The target is a DUF4296 domain-containing protein from Candidatus Uhrbacteria.

Target sequence: MNKLILSLAAVSFLGAGCFSQPSDSITPEPIAAPPQEVPSATVPVMNSAAKTESLNLMLEVGQLLIDASTAGVDATQLSAWEEEGYVGSRAIRDEDYEAAVTAFTGLRAKLVAAIAAAQ

Starting nanobody, numbered sequentially along the chain: QVQLQESGGGLVQAGGSLRLSCAASGNIFGLLPMGWYRQAPGKEREFVAAIFSSGRTDYADSVKGRFTISRDNAKNTVYLQMNSLKPEDTAVYYCASITGEYWGQGTQVTVSS

Folding the sequences together gives this model.
């Protein structure tokens, strides 16, 4: 196993890209979980309850999309539901948390039903 | 377990280009819409770009026309081509699923004037 070199790692790569490494993620194999379970830092309760609900629903829908794909739900249908999930994510981005809750709640119901039907 | 690993960040002068890559250890890119987010010091993380399993893309207004997201499902990799970089693009860039289940560790992009 020539070239492994990790030694390269030794440094090399940290330093290899001359100015391409400031804060590059050359830290060791990070097992660091991502800093947050949702895109923003957390759900501080200084925000509305709708914000918290929308973020939790977003995570549920993401997992349900994976579950539906694994269950063999039709790819064209999954693609349409990806777009519906994106509508909810954009609503969160626009701080329209009520619209996000509405979008994700509707999508969750469709995904749950489709997964059940595919089993 | 799925892990996302970004690479390609670095220091570049304004007007320059960088290409970020995000490789997954599992085959999730055909199953979920993926995207790039960024977080500048002292600011909240913000959306940059998304790509869907259909191949459709969407972008934040601040990067339209300068950044291009793409994916190579055979390599399980998502890319962000960043052109015409500005100092305002300086941030840590994260690859993530749009619905938040998977996040990379981030890669620093610094654009100097």
């Amino acid at each position: 196993m020539n070239k492994l070199i990790l030694s390269l790692a030794a440094v090399s790569f940290l330093g290899a890209g001359c100015f391409s490494q400031p804060s590059d993620s050359i830290t060791p194999e990070p097992i660091a979980a991502p800093p947050q379970e949702v895109p923003s830092a957390t759900v501080p309760v200084m925000n509305s309850a709708a914000k918290t609900e929308s973020l939790n629903l977003m995570l549920e829908v993401g997992q349900l999309l994976i579950d539906a794909s694994t269950a063999g739900v039709d790819a064209t249908q999954l693609s349409a539901w990806e777009e519906e999930g994106y509508v909810g994510s954009r609503a969160i981005r626009d701080e329209d948390y009520e619209a996000a809750v509405t979008a994700f709640t509707g999508l969750r119901a469709k995904l749950v039903a489709a997964i059940a039907a595919a089993q | 377990q799925v892990q996302l690993q970004e690479s390609g960040g670095g220091l570049v002068q304004a007007g320059g280009s960088l290409r970020l890559s995000c490789a997954a250890s599992g085959n999730i890119f055909g199953l979920l819409p993926m995207g790039w987010y960024r977080q500048a010091p002292g600011k909240e993380r913000e959306f940059v770009a998304a790509i869907f399993s259909s191949g459709r893309t969407d972008y934040a207004d601040s990067v339209k026309g300068r950044f291009t997201i793409s994916r190579d499902n055979a390599k399980n990799t998502v890319y962000l081509q960043m052109n015409s970089l500005k100092p305002e693009d300086t941030a840590v860039y994260y690859c993530a699923s749009i619905t938040g289940e998977y996040w990379g560790q981030g890669t620093q992009v610094t654009v100097s004037s």

All structures and binding effects here are computed, and none has been tested by experiment.

For the F52L+D58L mutant, we'd expect much weaker binding than the starting design's. In the binder's CDR2, F52 lies against target E82, E83 and Y86, while D58 hydrogen-bonds to that tyrosine. Leucine offers neither an aromatic face nor a polar tip, which may explain the loss, but the mutant has no reliable pose to check. The start remains the working design.

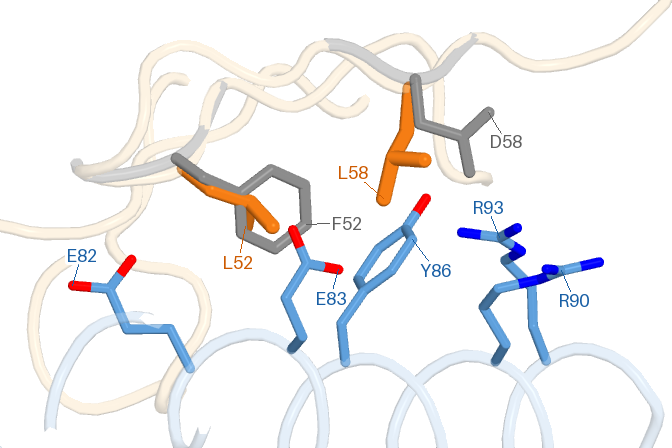
F52L+D58L on the earlier pose, with old side chains gray, new ones orange and target residues, including E82, E83 and Y86, blue. The close-ups each come from a single predicted structure, whose polar contacts are dashed; the text counts only contacts that most of the models share.

The predicted change in binding for S54N+G100W is a decrease. Binder position 54 only grazes the target with either side chain. In CDR3, the tryptophan reaches target M58, where glycine merely brushed target L59, and the pose shifts. The added bulk may cost more in fit than the contact repays.

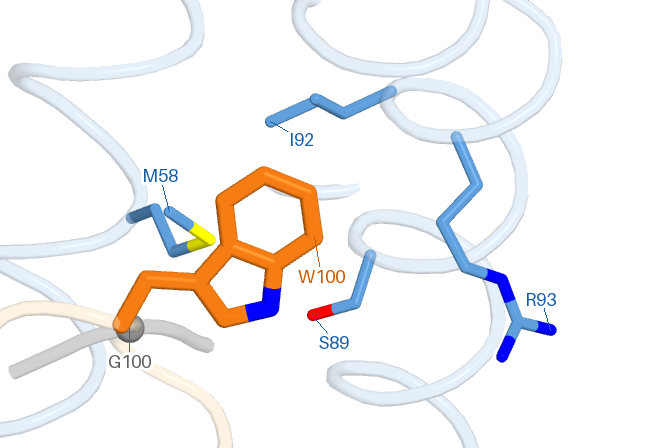
G100W near target M58, S89, I92 and R93.

L31I+P33S+T99S versus the working design: the predicted advantage goes to the working design. Beforehand, binder L31 touches target S69, binder P33 meets target E82, and binder T99 rests on target M58 and G62. The mutant cannot be placed with confidence, so no single swap can be blamed.

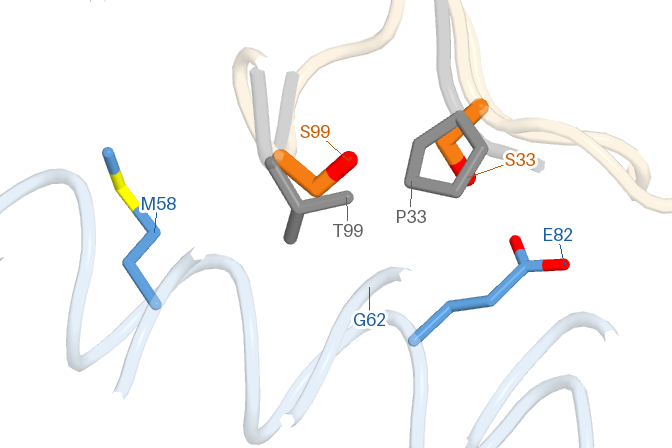
T99S and P33S near target M58, G62 and E82.

The modeled outcome of A50G is a large loss of binding. Binder A50 sets its methyl group against target Y86. Glycine removes that group and loosens the backbone; either could matter, and no dependable pose emerges to tell them apart.

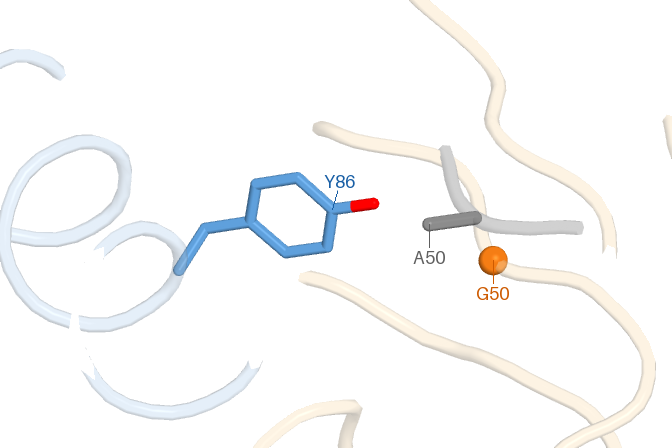
A50G beside target Y86.

With L31I alone, we'd expect far stronger binding than the working design's. This CDR1 residue keeps its contact with target S69 and adds target I66, while binder L32 gains target G62 as the pose adjusts. Isoleucine branches closer to the backbone than leucine, a shape that may seat the loop better on this helix. The mutant becomes the working design.

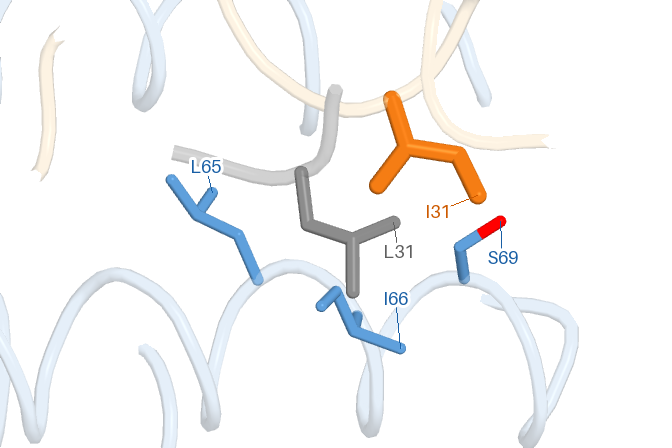
L31I beside target L65, I66 and S69.

For D58G+Y102E, the computed change in binding is a steep decrease. Binder D58 now has a salt bridge to target R90 as well as its hydrogen bond to target Y86, whereas binder Y102 hardly reaches target I66. Losing the aspartate seems the likelier cause, though the mutant gives no trustworthy pose.

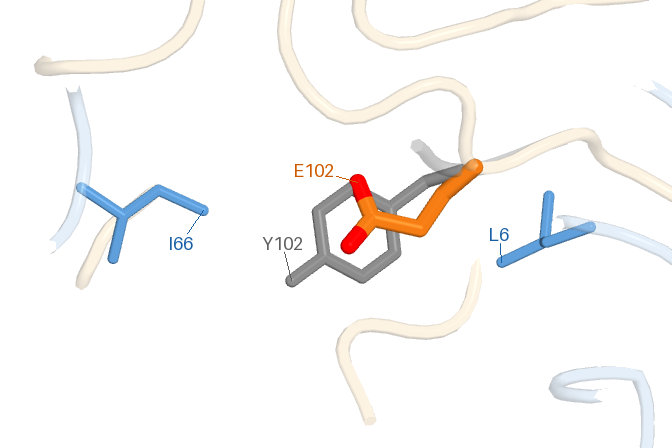
Y102E near target L6 and I66.

Between L32A+S53Y+D58E and the working design, the prediction heavily favors the working design. Binder L32 covers target G62, L65 and I66, and binder S53 and D58 hydrogen-bond to target E82 and Y86, respectively. The swaps could disturb nonpolar packing and both polar attachments, but without a credible pose this is conjecture.

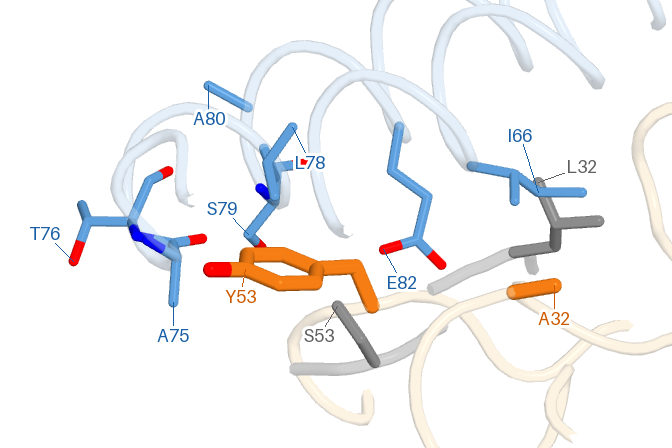
S53Y and L32A near target I66, L78, S79 and E82.

The predicted outcome of L32F+P33A+E101L is no real change in binding. Binder F32 retains target L65 and I66, and both it and binder A33 form backbone hydrogen bonds to target E82. Binder L101 settles on target G62 and Q63, where glutamate made little contact. However, binder position 32 loses target G62 and binder I31 loses target I66, so gains and losses may cancel. These swaps are not kept.

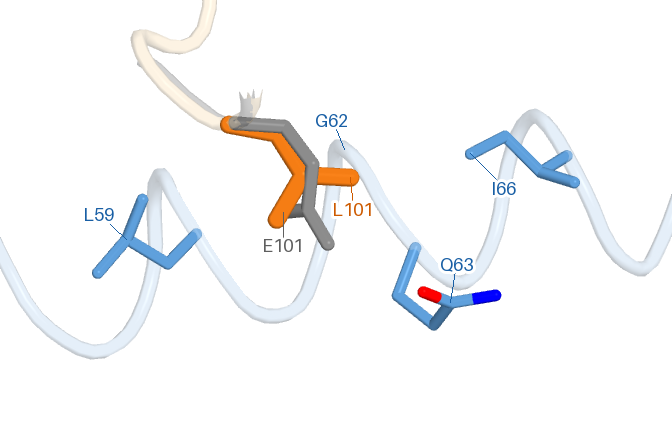
E101L near target L59, G62, Q63 and I66.

For P33G, we'd expect weaker binding than the working design's. Glycine trades proline's packing against target E82 for a backbone hydrogen bond to it. CDR3 picks up contacts in the shifted pose, but binder L32, F47 and R56 lose their packing on target G62, Y86 and E83, respectively. The new bond apparently does not cover those losses.

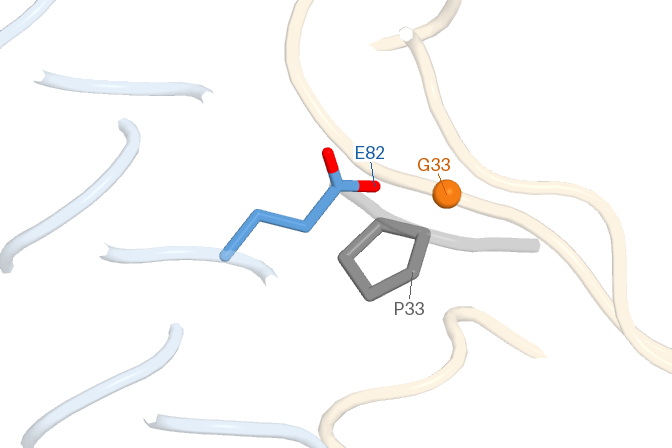
P33G beside target E82.

The modeled change in binding for P33G+T99F+E101Q is a large increase. Where binder T99 touched only target M58 and G62, phenylalanine also reaches target L65, E82, G85 and F104. The two target glycines, lacking side chains, plausibly leave a hollow between helices for the ring. Binder Q101 replaces a loosely engaged glutamate, hydrogen-bonding to the backbone of target L59 and resting on target L59 and G62. Binder G33 again bonds to target E82.

Because P33G alone is unfavorable, the gain appears to need one or both CDR3 swaps. All three enter the working design.

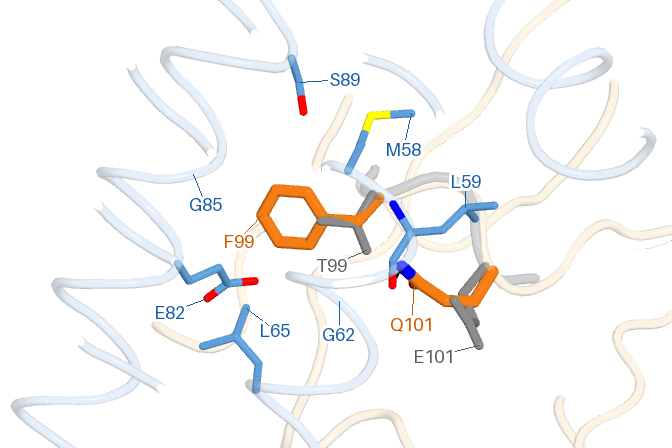
T99F and E101Q among target M58, L59, G62, L65, E82 and G85.

L32I+F99S against the working design: a wide predicted advantage to the working design. Binder I32 holds target I66 but releases target L65, and binder S99 only skims the surface the ring occupied. A small polar side chain probably leaves that hollow unfilled, although the swaps are not separated here.

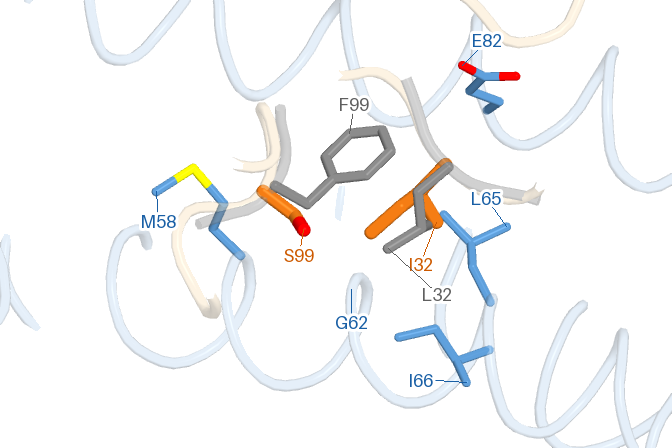
F99S and L32I near target M58, G62, L65, I66 and E82.

The computed outcome of F29L is essentially unchanged binding. Neither side chain at this CDR1 position makes lasting contact with the target, which fits the result. Binder S53 loses a hydrogen bond to target S79 as the pose moves, at no evident cost. The working design keeps F29.

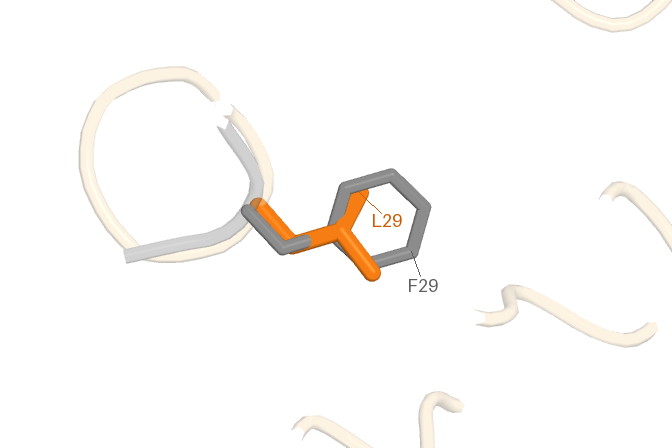
F29L, with no target residue near enough to draw.

For A50I+S53R, we'd expect binding to be stronger than the working design's. Binder I50 stays on target Y86, and binder I98 regains contact with that ring. Binder R53 gives up serine's side-chain hydrogen bond to target E82 but keeps the backbone one and a bond to target S79, while its long chain lies along target L78, S79 and E82. Broader packing may outweigh the loss of a salt bridge between binder D58 and target R93. Both swaps are carried forward, their separate shares unknown.

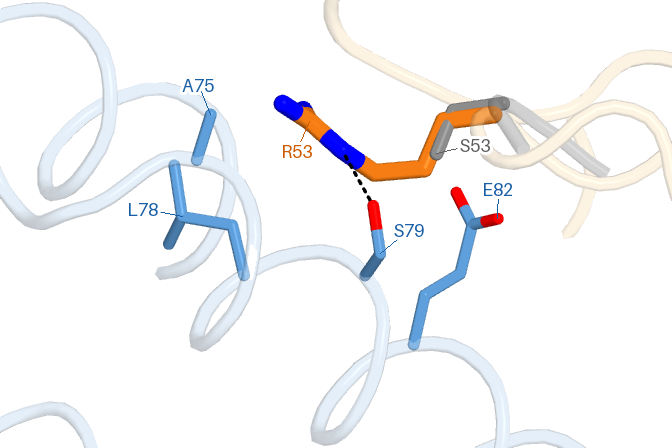
S53R beside target A75, L78, S79 and E82.

With L32D+G33S+Q101R, predicted binding decreases. Binder S33 hydrogen-bonds to target E82, and binder R101 bonds to target Q63 instead of the target L59 backbone. Binder D32, however, abandons target L65 and I66, and binder I31 also slips off the latter. A carboxylate likely suits this nonpolar patch poorly, and new polar contacts elsewhere do not seem to compensate.

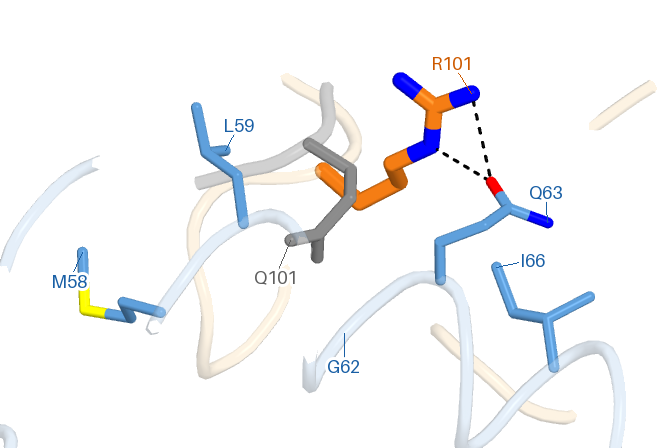
Q101R near target L59, G62 and Q63.

I31V+I50V versus the working design is a predicted tie. Each valine is one carbon smaller but keeps the branching and the partner: target I66 for binder V31, target Y86 for binder V50. Binder I98 and F99 lose touch with target Y86 and F104, respectively, without apparent penalty. The isoleucines stay.

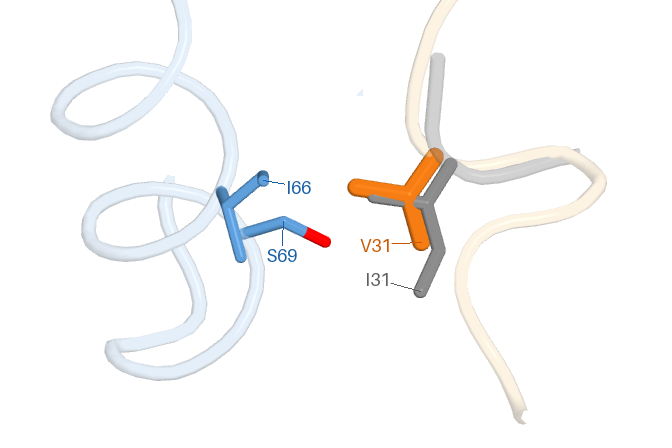
I31V beside target I66 and S69.

The expected outcome of G33Y+D58Y+F99W is a large loss of binding. Binder W99 contacts the hollow extensively, and binder Y33 keeps the backbone bond to target E82. Yet binder Y58 loses the hydrogen bond to target Y86, binder I31 and L32 leave target I66, and binder F47 leaves target R93. Together, the bulkier rings may push the binder off its other supports.

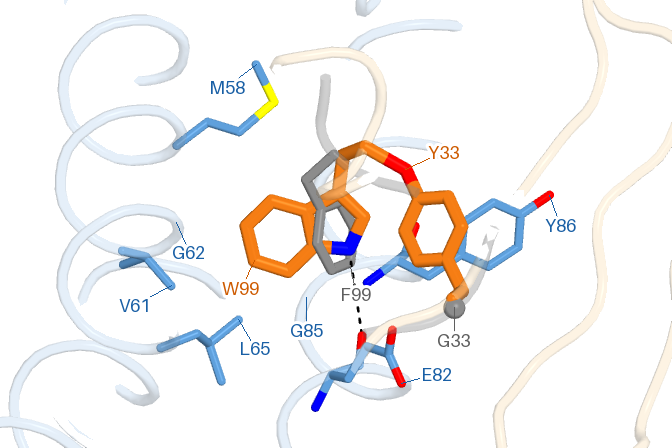
F99W and G33Y among target M58, G62, L65, E82 and Y86.

For L32G+R56Y+D58R, we'd expect binding to fall below the working design's. Binder G32 has no side chain to cover target L65 and I66, binder Y56 loses the salt bridge to target E83, and binder R58 touches target Y86 without a hydrogen bond. Binder R53 also loses hold of target S79. Any of these losses could contribute.

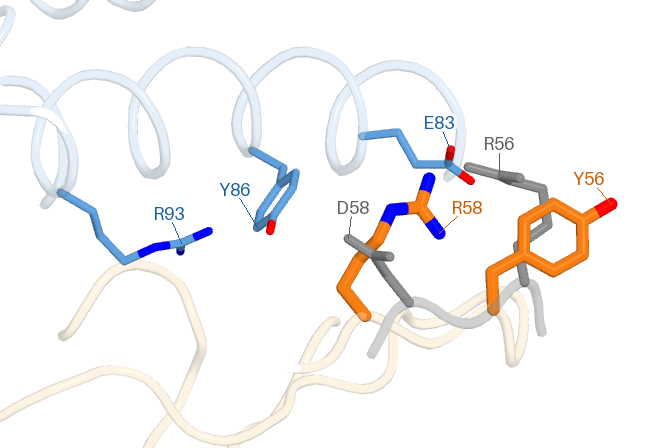
D58R and R56Y near target E83, Y86 and R93.

The predicted change in binding for Y102S is negligible. The binder's tyrosine only brushes target I66 and serine makes no persistent contact, so the ring appears to add little. The working design is unchanged.

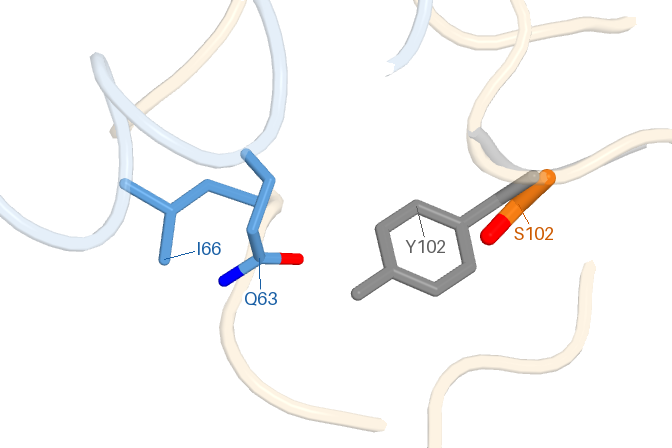
Y102S near target Q63 and I66.

R53S+F99S against the working design: the modeled advantage lies firmly with the working design. Binder S53 still bonds to target E82 but lacks arginine's packing. Binder S99 scarcely reaches the hollow, and binder Q101 loses its bond to target L59. Both mutants containing F99S fare very poorly, which points to the ring's importance, though neither isolates it.

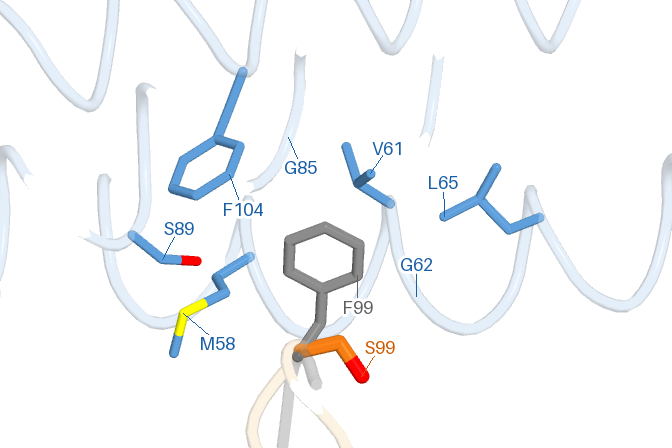
F99S among target M58, V61, G62, L65, G85 and F104.

The best design overall carries L31I+P33G+A50I+S53R+T99F+E101Q. It has a confidently modeled interface and is predicted to bind far better than the start.

Final sequence: QVQLQESGGGLVQAGGSLRLSCAASGNIFGILGMGWYRQAPGKEREFVAIIFRSGRTDYADSVKGRFTISRDNAKNTVYLQMNSLKPEDTAVYYCASIFGQYWGQGTQVTVSS

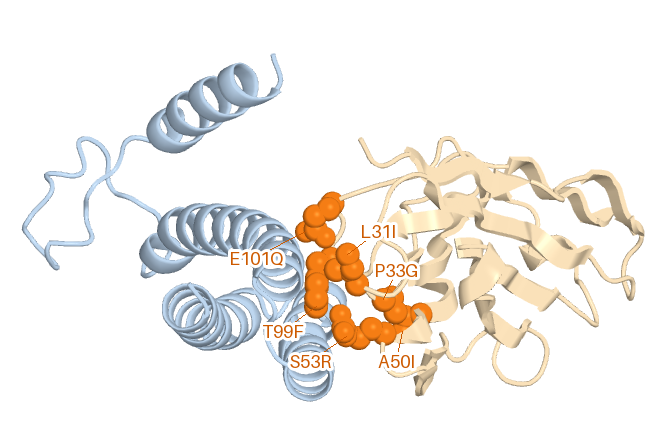
The final complex, with the target pale blue, the binder pale orange and side chains that differ from the start as orange spheres.

Against this target, the predictions favor phenylalanine at binder position 99, in the hollow lined by target M58, V61, G62, L65, G85 and F104, with binder Q101 bonding to the target L59 backbone. They also favor nonpolar cover for target L65 and I66: a beta-branched residue at binder position 31, the only gain traced to a single swap, and leucine or perhaps phenylalanine at 32.

Along the target's other contacted helix, the favored design gives E82 backbone hydrogen bonds from binder G33 and R53, with the glycine appearing in an improved design only alongside the CDR3 swaps. It pairs target E83 with binder R56, and surrounds target Y86 with the binder's aromatic F52, hydrogen-bonding D58 and isoleucine or valine at 50.

The predictions argue against glycine at binder position 50. From combined swaps, and so less certainly, they also discourage serine at 99, tiny or charged residues at 32, replacing D58, and crowding in several larger aromatic rings at once.